# Editing a nanobody against a Nocardia DUF3558 protein

A surface that mixes oily and charged groups poses a chemical problem: a binder must cover the hydrophobic parts without stripping water from polar groups it cannot pair. This site, on a DUF3558 domain-containing protein from Nocardia, has aromatic side chains on its strands, several acids and a set of polar loops. All structures here are modeled, so read every effect on binding as a prediction.

Target sequence: MRTAVGAVVVAAVVSGCGGGESGSAQPTTTTRDLEKIIVFNVCSELGDDALLEAGLDPATKRVLTDPPTGVSTWRVCNWKSLDNRYGVGSQRVDVFSTSHTLAETRVKESVTDLRDTTVGNRPGLIFREKNDPEACYVAFEAEQGMFEVAATWLSDEDNRTGDQCDLAAQYAAALEPNLPK

Starting nanobody: EVQLVESGGGLVEAGGSLRLSCVASGLTLSIYNMAWFRQVPGQEREFVSHINGEDGSTYYADSVKGRFTISRDNAKNAMYLQMNELKPDDTAVYYCAASKDKDVAVNISRIYDFWGQGTQVTVSS

Predicted starting complex, target first:
Amino acid sequence: MRTAVGAVVVAAVVSGCGGGESGSAQPTTTTRDLEKIIVFNVCSELGDDALLEAGLDPATKRVLTDPPTGVSTWRVCNWKSLDNRYGVGSQRVDVFSTSHTLAETRVKESVTDLRDTTVGNRPGLIFREKNDPEACYVAFEAEQGMFEVAATWLSDEDNRTGDQCDLAAQYAAALEPNLPK
Amino acid sequence: EVQLVESGGGLVEAGGSLRLSCVASGLTLSIYNMAWFRQVPGQEREFVSHINGEDGSTYYADSVKGRFTISRDNAKNAMYLQMNELKPDDTAVYYCAASKDKDVAVNISRIYDFWGQGTQVTVSS
Repeated sequence: MRTAVGAVVVAAVVSGCGGGESGSAQPTTTTRDLEKIIVFNVCSELGDDALLEAGLDPATKRVLTDPPTGVSTWRVCNWKSLDNRYGVGSQRVDVFSTSHTLAETRVKESVTDLRDTTVGNRPGLIFREKNDPEACYVAFEAEQGMFEVAATWLSDEDNRTGDQCDLAAQYAAALEPNLPK
Repeated sequence: EVQLVESGGGLVEAGGSLRLSCVASGLTLSIYNMAWFRQVPGQEREFVSHINGEDGSTYYADSVKGRFTISRDNAKNAMYLQMNELKPDDTAVYYCAASKDKDVAVNISRIYDFWGQGTQVTVSS
């Protein structure tokens, strides 16, 4: 509630506001409990046909984070692109399933070059991360929170033509019909 | 406002040691998952080491296992990376990172919410 965080803030940094949203206090907003949201498992529930149609090789799946039990607010896998998808060299494509949201992404410090987009009929964002300068991310809304797709050149790829953000958007658009609303 | 501030970087000969520190303000380090990443310009940040906020368990990338040790001091709200037997391939900017998610050890930079500004480590041959 008080929120005002105003600009004032401070470089000096510290905090005026803590977080507990204050809000307050008070009240009226339903708090999302990320630990209770069921996050779609992109590592096991994207079928081979959906991957092949998107130009990804199902045999190259690598699980980055998908705990079989316990809480997970992110589930992440990647695949290598099939040759000649979009006329460019090979990509590693990461697919992120998460209960975090587009609104959280907009305010995340590491996010840069952010702009709005649409993936299928879903609101989305295109952005870079200062922590991963070779990748571009496309995120889009879901009831669970969001999905993100990032495309990165394979480390040994010599034929690096194409714009990473356009490629990420193309993979996102191709995968979106097979991801829950 | 959350701040993570790294220190302890510098130039060191191969075979030498450095100890990096990350001091946090605006968050209580003992309830966050904390990690070190490193980055060579133009490459994605590479995972180095992680310490779980709840149980203190630690994990290391294969390239540093046995040489690097992550630790924390909850009273000082600080995390450390002791780096021994340094090699030229360890040259990078080192960043500390924090995540409030309860996921187990996560080696993907996208998942971390807060980052420091980095400290340079240069290992000469």

Numbering runs sequentially along each chain, with no antibody scheme. The binder makes most of its contacts through its CDR3 loop. There, D101 hydrogen-bonds to target T73, W74 and H100, while R110 lies against target W74, F96, F127 and Y137 and forms salt bridges with E129 and E148. Each trial edits the parent sequence, meaning the best design so far.

## Trial 1: D103S/V104G/I111V

The D103S/V104G/I111V variant shows better predicted binding. Binder D103 hydrogen-bonds to target T73 and W74, whereas S103 pairs backbone to backbone with T73. G104 grazes that loop, which valine does not steadily reach, and V111 keeps isoleucine's contact with target W74. Smaller residues may let CDR3 settle differently, and the pose does shift, but no single edit can take the credit. This becomes the parent sequence.

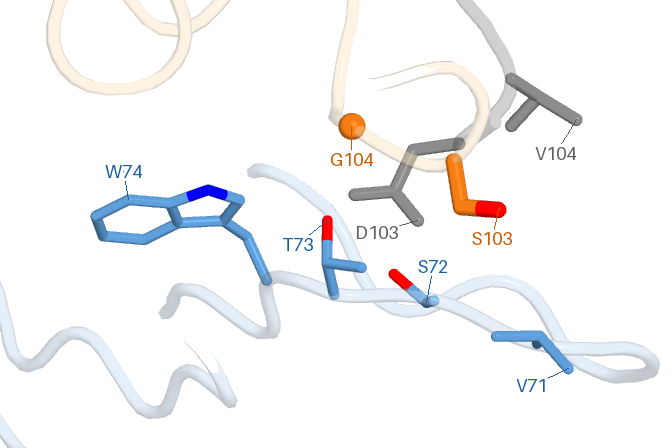
D103S and V104G near target V71, S72, T73 and W74, with old side chains gray, new ones orange and target residues blue. The close-ups each come from a single predicted structure, whose polar contacts are dashed; the description keeps to bonds found in a majority of the models.

## Trial 2: S103N/Y112L/F114Y

Carrying S103N/Y112L/F114Y, the binder is predicted to attach much less firmly. N103 loses the backbone bond to target T73 and only brushes V71. L112 gains a backbone hydrogen bond to target K108, while Y114 makes no lasting contact. The pose moves and several framework contacts disappear, though any of the edits could be responsible.

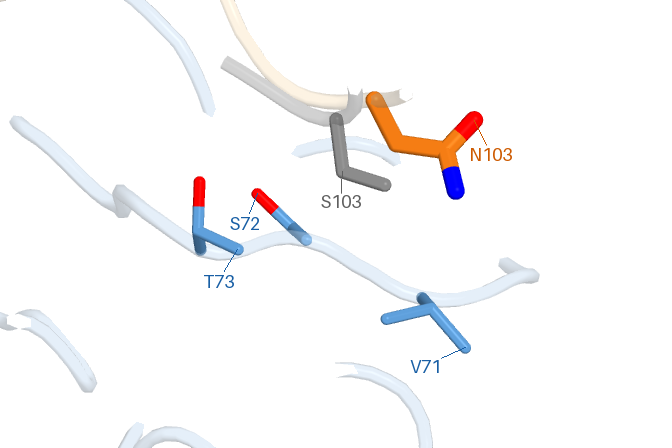
S103N beside target V71, S72 and T73.

## Trial 3: D101E

The D101E form grips the target less tightly in the model. Glutamate keeps the hydrogen bonds to target T73 and H100 but no longer rests against H100, and binder S103 loses its backbone bond to T73. The charge is unchanged, so the extra methylene probably disturbs the loop's fit.

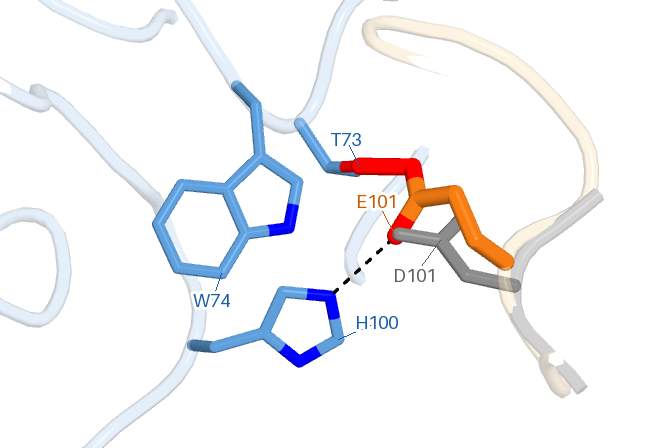
D101E with target T73, W74 and H100.

## Trial 4: S103T/I108V/R110P

With S103T/I108V/R110P, the predicted interface is far worse than that of the parent sequence. No reliable pose emerges, so the new contacts are unknown. In the parent sequence, binder I108 covers target L64, T65 and F96, and R110 serves both aromatics and acids. Proline offers neither arginine's reach nor its charge, making it a likely but unproven culprit.

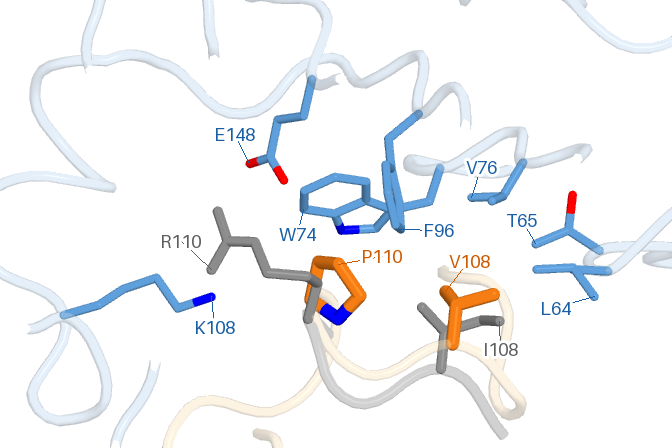
R110P and I108V with target residues including L64, W74, F96 and E148.

## Trial 5: F114K

Carrying F114K, the binder is expected to bind worse than the parent sequence. Both side chains only skim target E109, and lysine forms no salt bridge with it. Contacts elsewhere fall away, including binder S103's bond to target T73. Phenylalanine may support the CDR3 conformation, since its direct contact explains little.

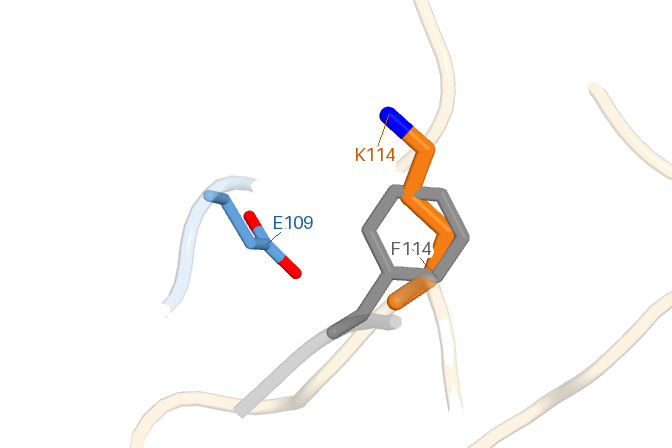
F114K near target E109.

## Trial 6: N107V/S109I

Grafting N107V/S109I onto the parent sequence improves its predicted grip. V107, like asparagine, only grazes target L64. The clearer change is at binder position 109, where serine scarcely reaches target Y137 but isoleucine sits against E129 and N131. The pose shifts, and framework R45 and W115 also lean on target N131. Better coverage of this loop may explain the gain, although the edits are not separated. Both are carried forward.

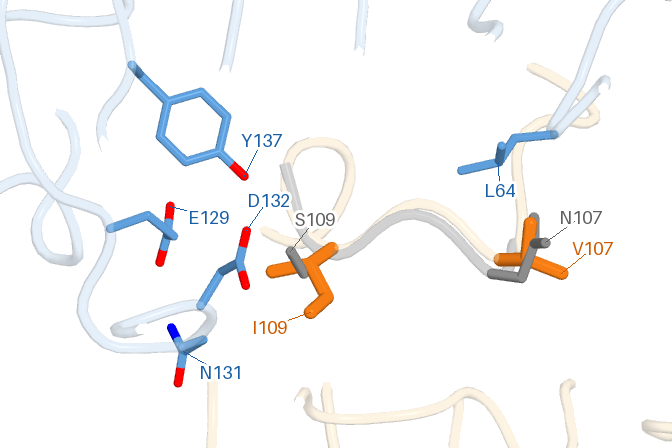
S109I and N107V with target L64, E129, N131, D132 and Y137.

## Trial 7: S99K

The S99K variant shows better computed binding. Neither residue at this CDR3 position touches the target steadily, so the effect is presumably indirect. Nearby, binder K102 gains packing and a backbone hydrogen bond with target E35, while R110 gives up its salt bridge to target E129. Lysine may reshape the loop or complement the site's acids from a distance. It joins the parent sequence.

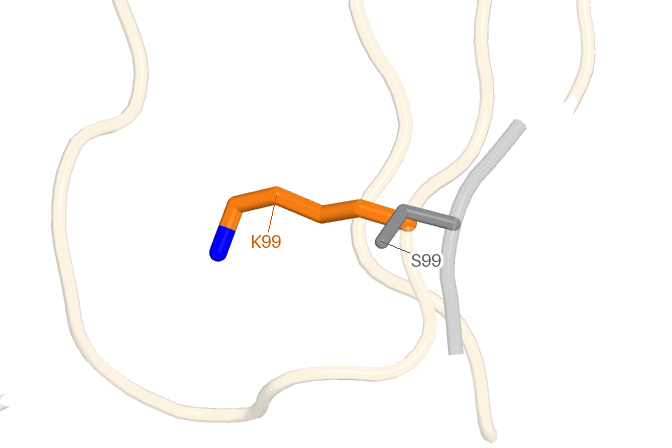
S99K, with no target residue close enough to draw.

## Trial 8: K99R/I109P/V111I

Carrying K99R/I109P/V111I, the binder should attach less firmly, according to the model. R99 stays clear of the target, and I111 meets target W74 as valine does. Proline, however, gives up binder I109's contact with target N131 and D132. That loss is a plausible cause, though the other edits may contribute.

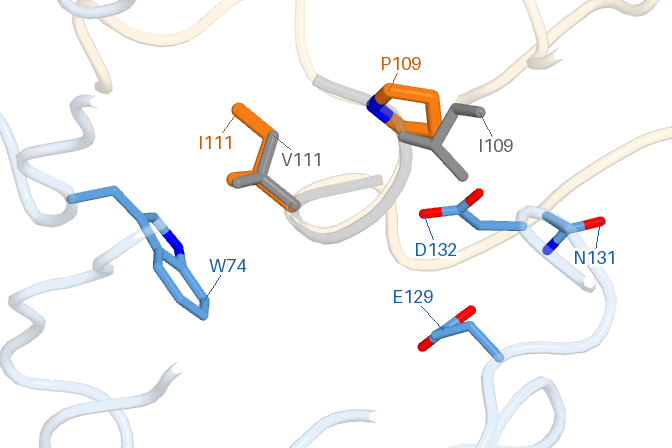
I109P and V111I with target W74, E129, N131 and D132.

## Trial 9: I108L/I109L/Y112I

The I108L/I109L/Y112I form is predicted to grip far less tightly. Locally, little changes: L108 still covers target L64 and F96 and adds V76, L109 still meets target N131 and D132, and I112 keeps the backbone bond to target K108. Farther away, framework E44 loses its salt bridge with target R92, and binder K102 its backbone bond to target E35. The local contacts do not explain so large a drop.

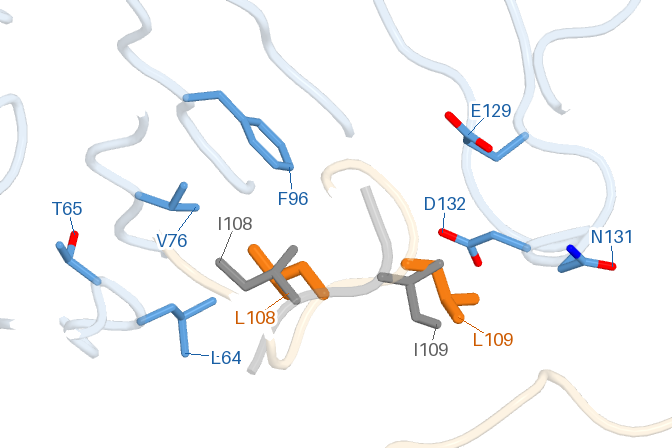
I108L and I109L with target residues including L64, V76, F96, N131 and D132.

## Trial 10: I109Y

For I109Y, the modeled interface is far worse than that of the parent sequence. Tyrosine keeps the contacts with target N131 and D132, reaches E129, and hydrogen-bonds to D132 and Y137. But the pose shifts, and binder D101 and R110 lose their hydrogen bonds to target W74 and T105, respectively. The ring seems to win local contacts at the expense of the overall fit.

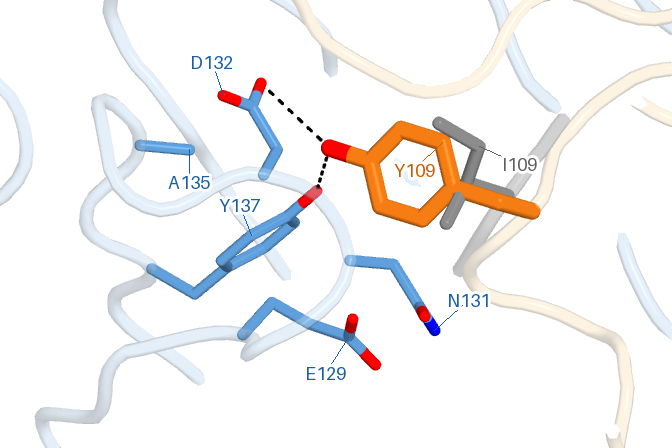
I109Y among target E129, N131, D132, A135 and Y137.

## Trial 11: K102Q/S103P/V111T

Carrying K102Q/S103P/V111T, the binder is predicted to bind worse than the parent sequence. Q102 still engages target E35, and T111 still touches target W74. Binder S103, which by now bonds to target E35 and T73 through both backbone and side chain, becomes a proline that only brushes target D66 and P67. Proline has no hydroxyl or backbone NH, which may account for part of the loss.

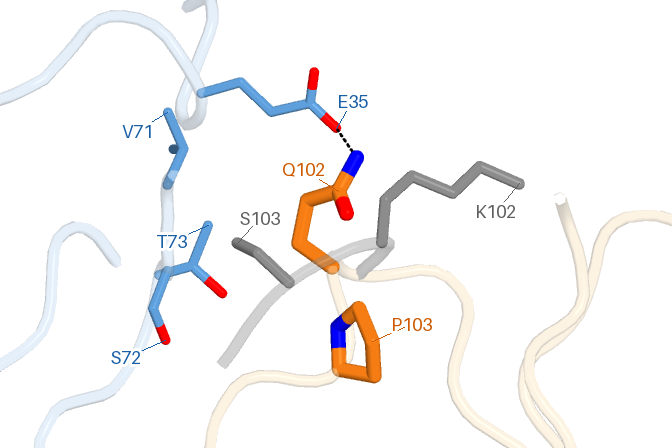
S103P and K102Q with target E35, V71, S72 and T73.

## Trial 12: D101Y

Grafting D101Y onto the parent sequence greatly loosens its predicted grip. Tyrosine lies against target L34 and H100 but abandons aspartate's hydrogen bonds to T73, W74 and H100. The pose moves, and binder S103 loses bonds to target E35 and T73. Removing a negative charge near target E35 apparently cannot make up for that network.

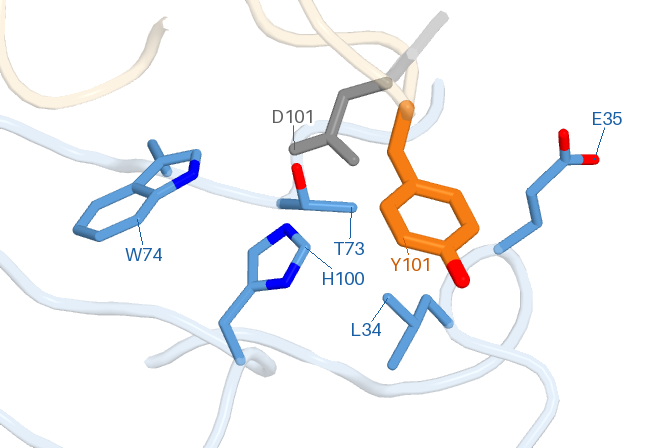
D101Y with target L34, E35, T73, W74 and H100.

## Trial 13: I109N

The I109N variant shows poorer predicted binding. Asparagine only skims target D132 and Y137, where isoleucine rests against N131 and D132. Binder R110 regains its salt bridge to target E129, but that is not enough. Even on this polar loop, a close fit seems to matter more than a polar side chain.

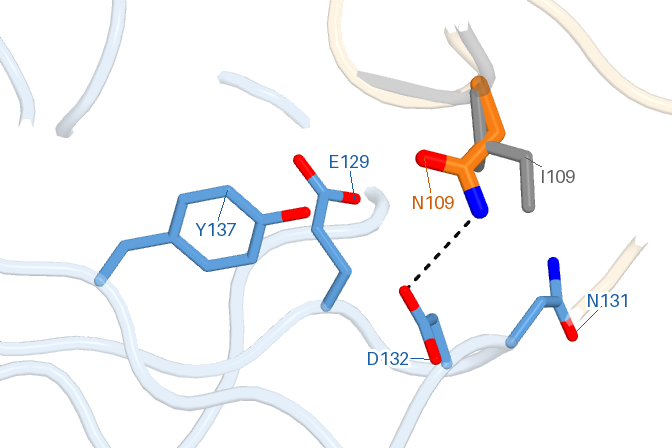
I109N near target E129, N131, D132 and Y137.

## Trial 14: I108F/R110K

Carrying I108F/R110K, the binder is expected to attach much less firmly. F108 keeps target L64 and F96 and adds V76. K110 forms salt bridges with target E129 and E148 but lacks arginine's contact with F127 and hydrogen bond to T105. Arginine's flat guanidinium may suit this aromatic setting better, though the bulkier F108 could equally be at fault.

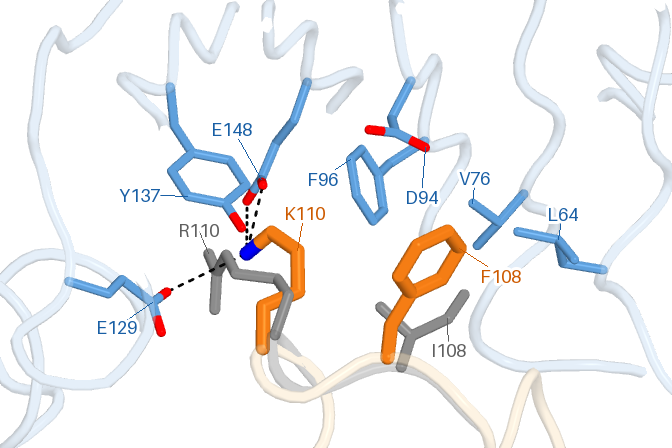
R110K and I108F with target residues including L64, F96, E129, Y137 and E148.

## Trial 15: G104D

The G104D form grips the target about as tightly in the model. Aspartate trades glycine's backbone hydrogen bond to target S72 for glancing contact with T65 and P67, and binder D101 loses its bond to target W74. Neither bond appears essential. With no clear gain, the parent sequence keeps glycine.

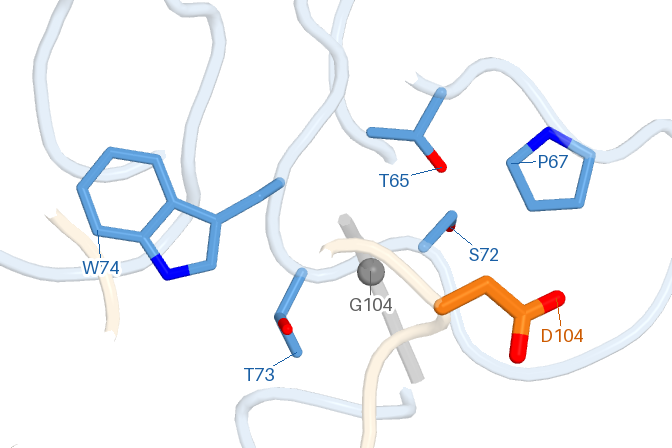
G104D with target T65, P67, S72, T73 and W74.

## Trial 16: G104I/I108L/V111I

With G104I/I108L/V111I, the computed interface is far worse than that of the parent sequence. I104 exchanges the bond to target S72 for packing against P67. L108 leaves target F96 for T65 and V76 while keeping L64, and I111 stays on target W74. The pose shifts, perhaps because the loop cannot accommodate these changes in bulk and shape together.

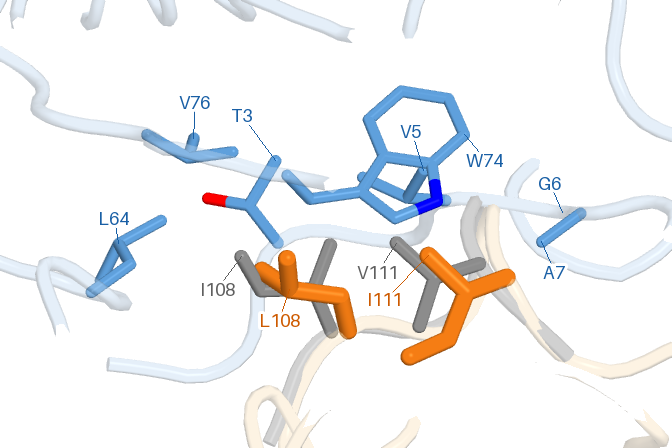
I108L and V111I with target residues including L64, W74 and V76.

## Trial 17: I109M

Carrying I109M, the binder is predicted to bind worse than the parent sequence. Methionine keeps the contact with target D132 but loses N131, and binder R110 again pairs with target E129. Hydrophobicity alone seems insufficient, and isoleucine's compact, branched shape probably fits better.

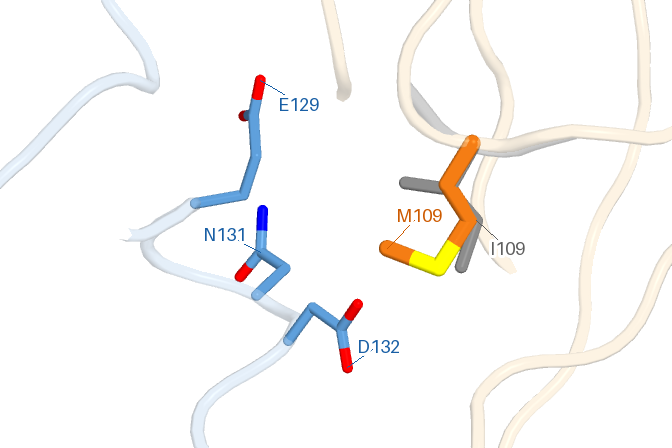
I109M beside target E129, N131 and D132.

## What this target wants from a binder

The best design comes from trial 7 and carries S99K/D103S/V104G/N107V/S109I/I111V. Its modeled interface is confident, and its predicted binding is far better than that of the starting nanobody.

Final sequence: EVQLVESGGGLVEAGGSLRLSCVASGLTLSIYNMAWFRQVPGQEREFVSHINGEDGSTYYADSVKGRFTISRDNAKNAMYLQMNELKPDDTAVYYCAAKKDKSGAVVIIRVYDFWGQGTQVTVSS

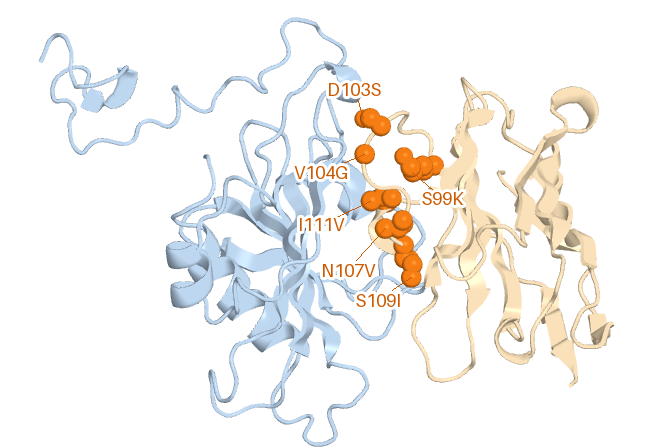
The final complex, with the target pale blue, the binder pale orange and side chains that differ from the start as orange spheres.

The predictions favor a CDR3 with a polar stretch followed by a mostly hydrophobic one. Binder position 101 wants a short aspartate to bond with target T73, W74 and H100, and serine at 103 suits target E35 and T73. Position 104 accepts glycine or aspartate. Lysine at 99 and phenylalanine at 114 seem to help indirectly.

Further along the binder, V107 and I108 cover target L64, I108 also reaches F96, and V111 rests on target W74. Binder R110 spans the target's aromatics and pairs with E148. These choices are less certain, because they change only alongside other edits. The evidence is firmer at binder position 109, where isoleucine against target N131 and D132 beats tyrosine, asparagine and methionine. Framework R45 and W115 also meet target N131, and framework E44 pairs with target R92.

The predictions argue against longer or bulkier residues at binder position 101, an aromatic ring at 109 and lysine at 114. Every variant with a proline introduced into CDR3 also fares worse, though always with other edits present. Above all, an added hydrogen bond or salt bridge is no guarantee of better predicted binding when the rest of the loop fits less well.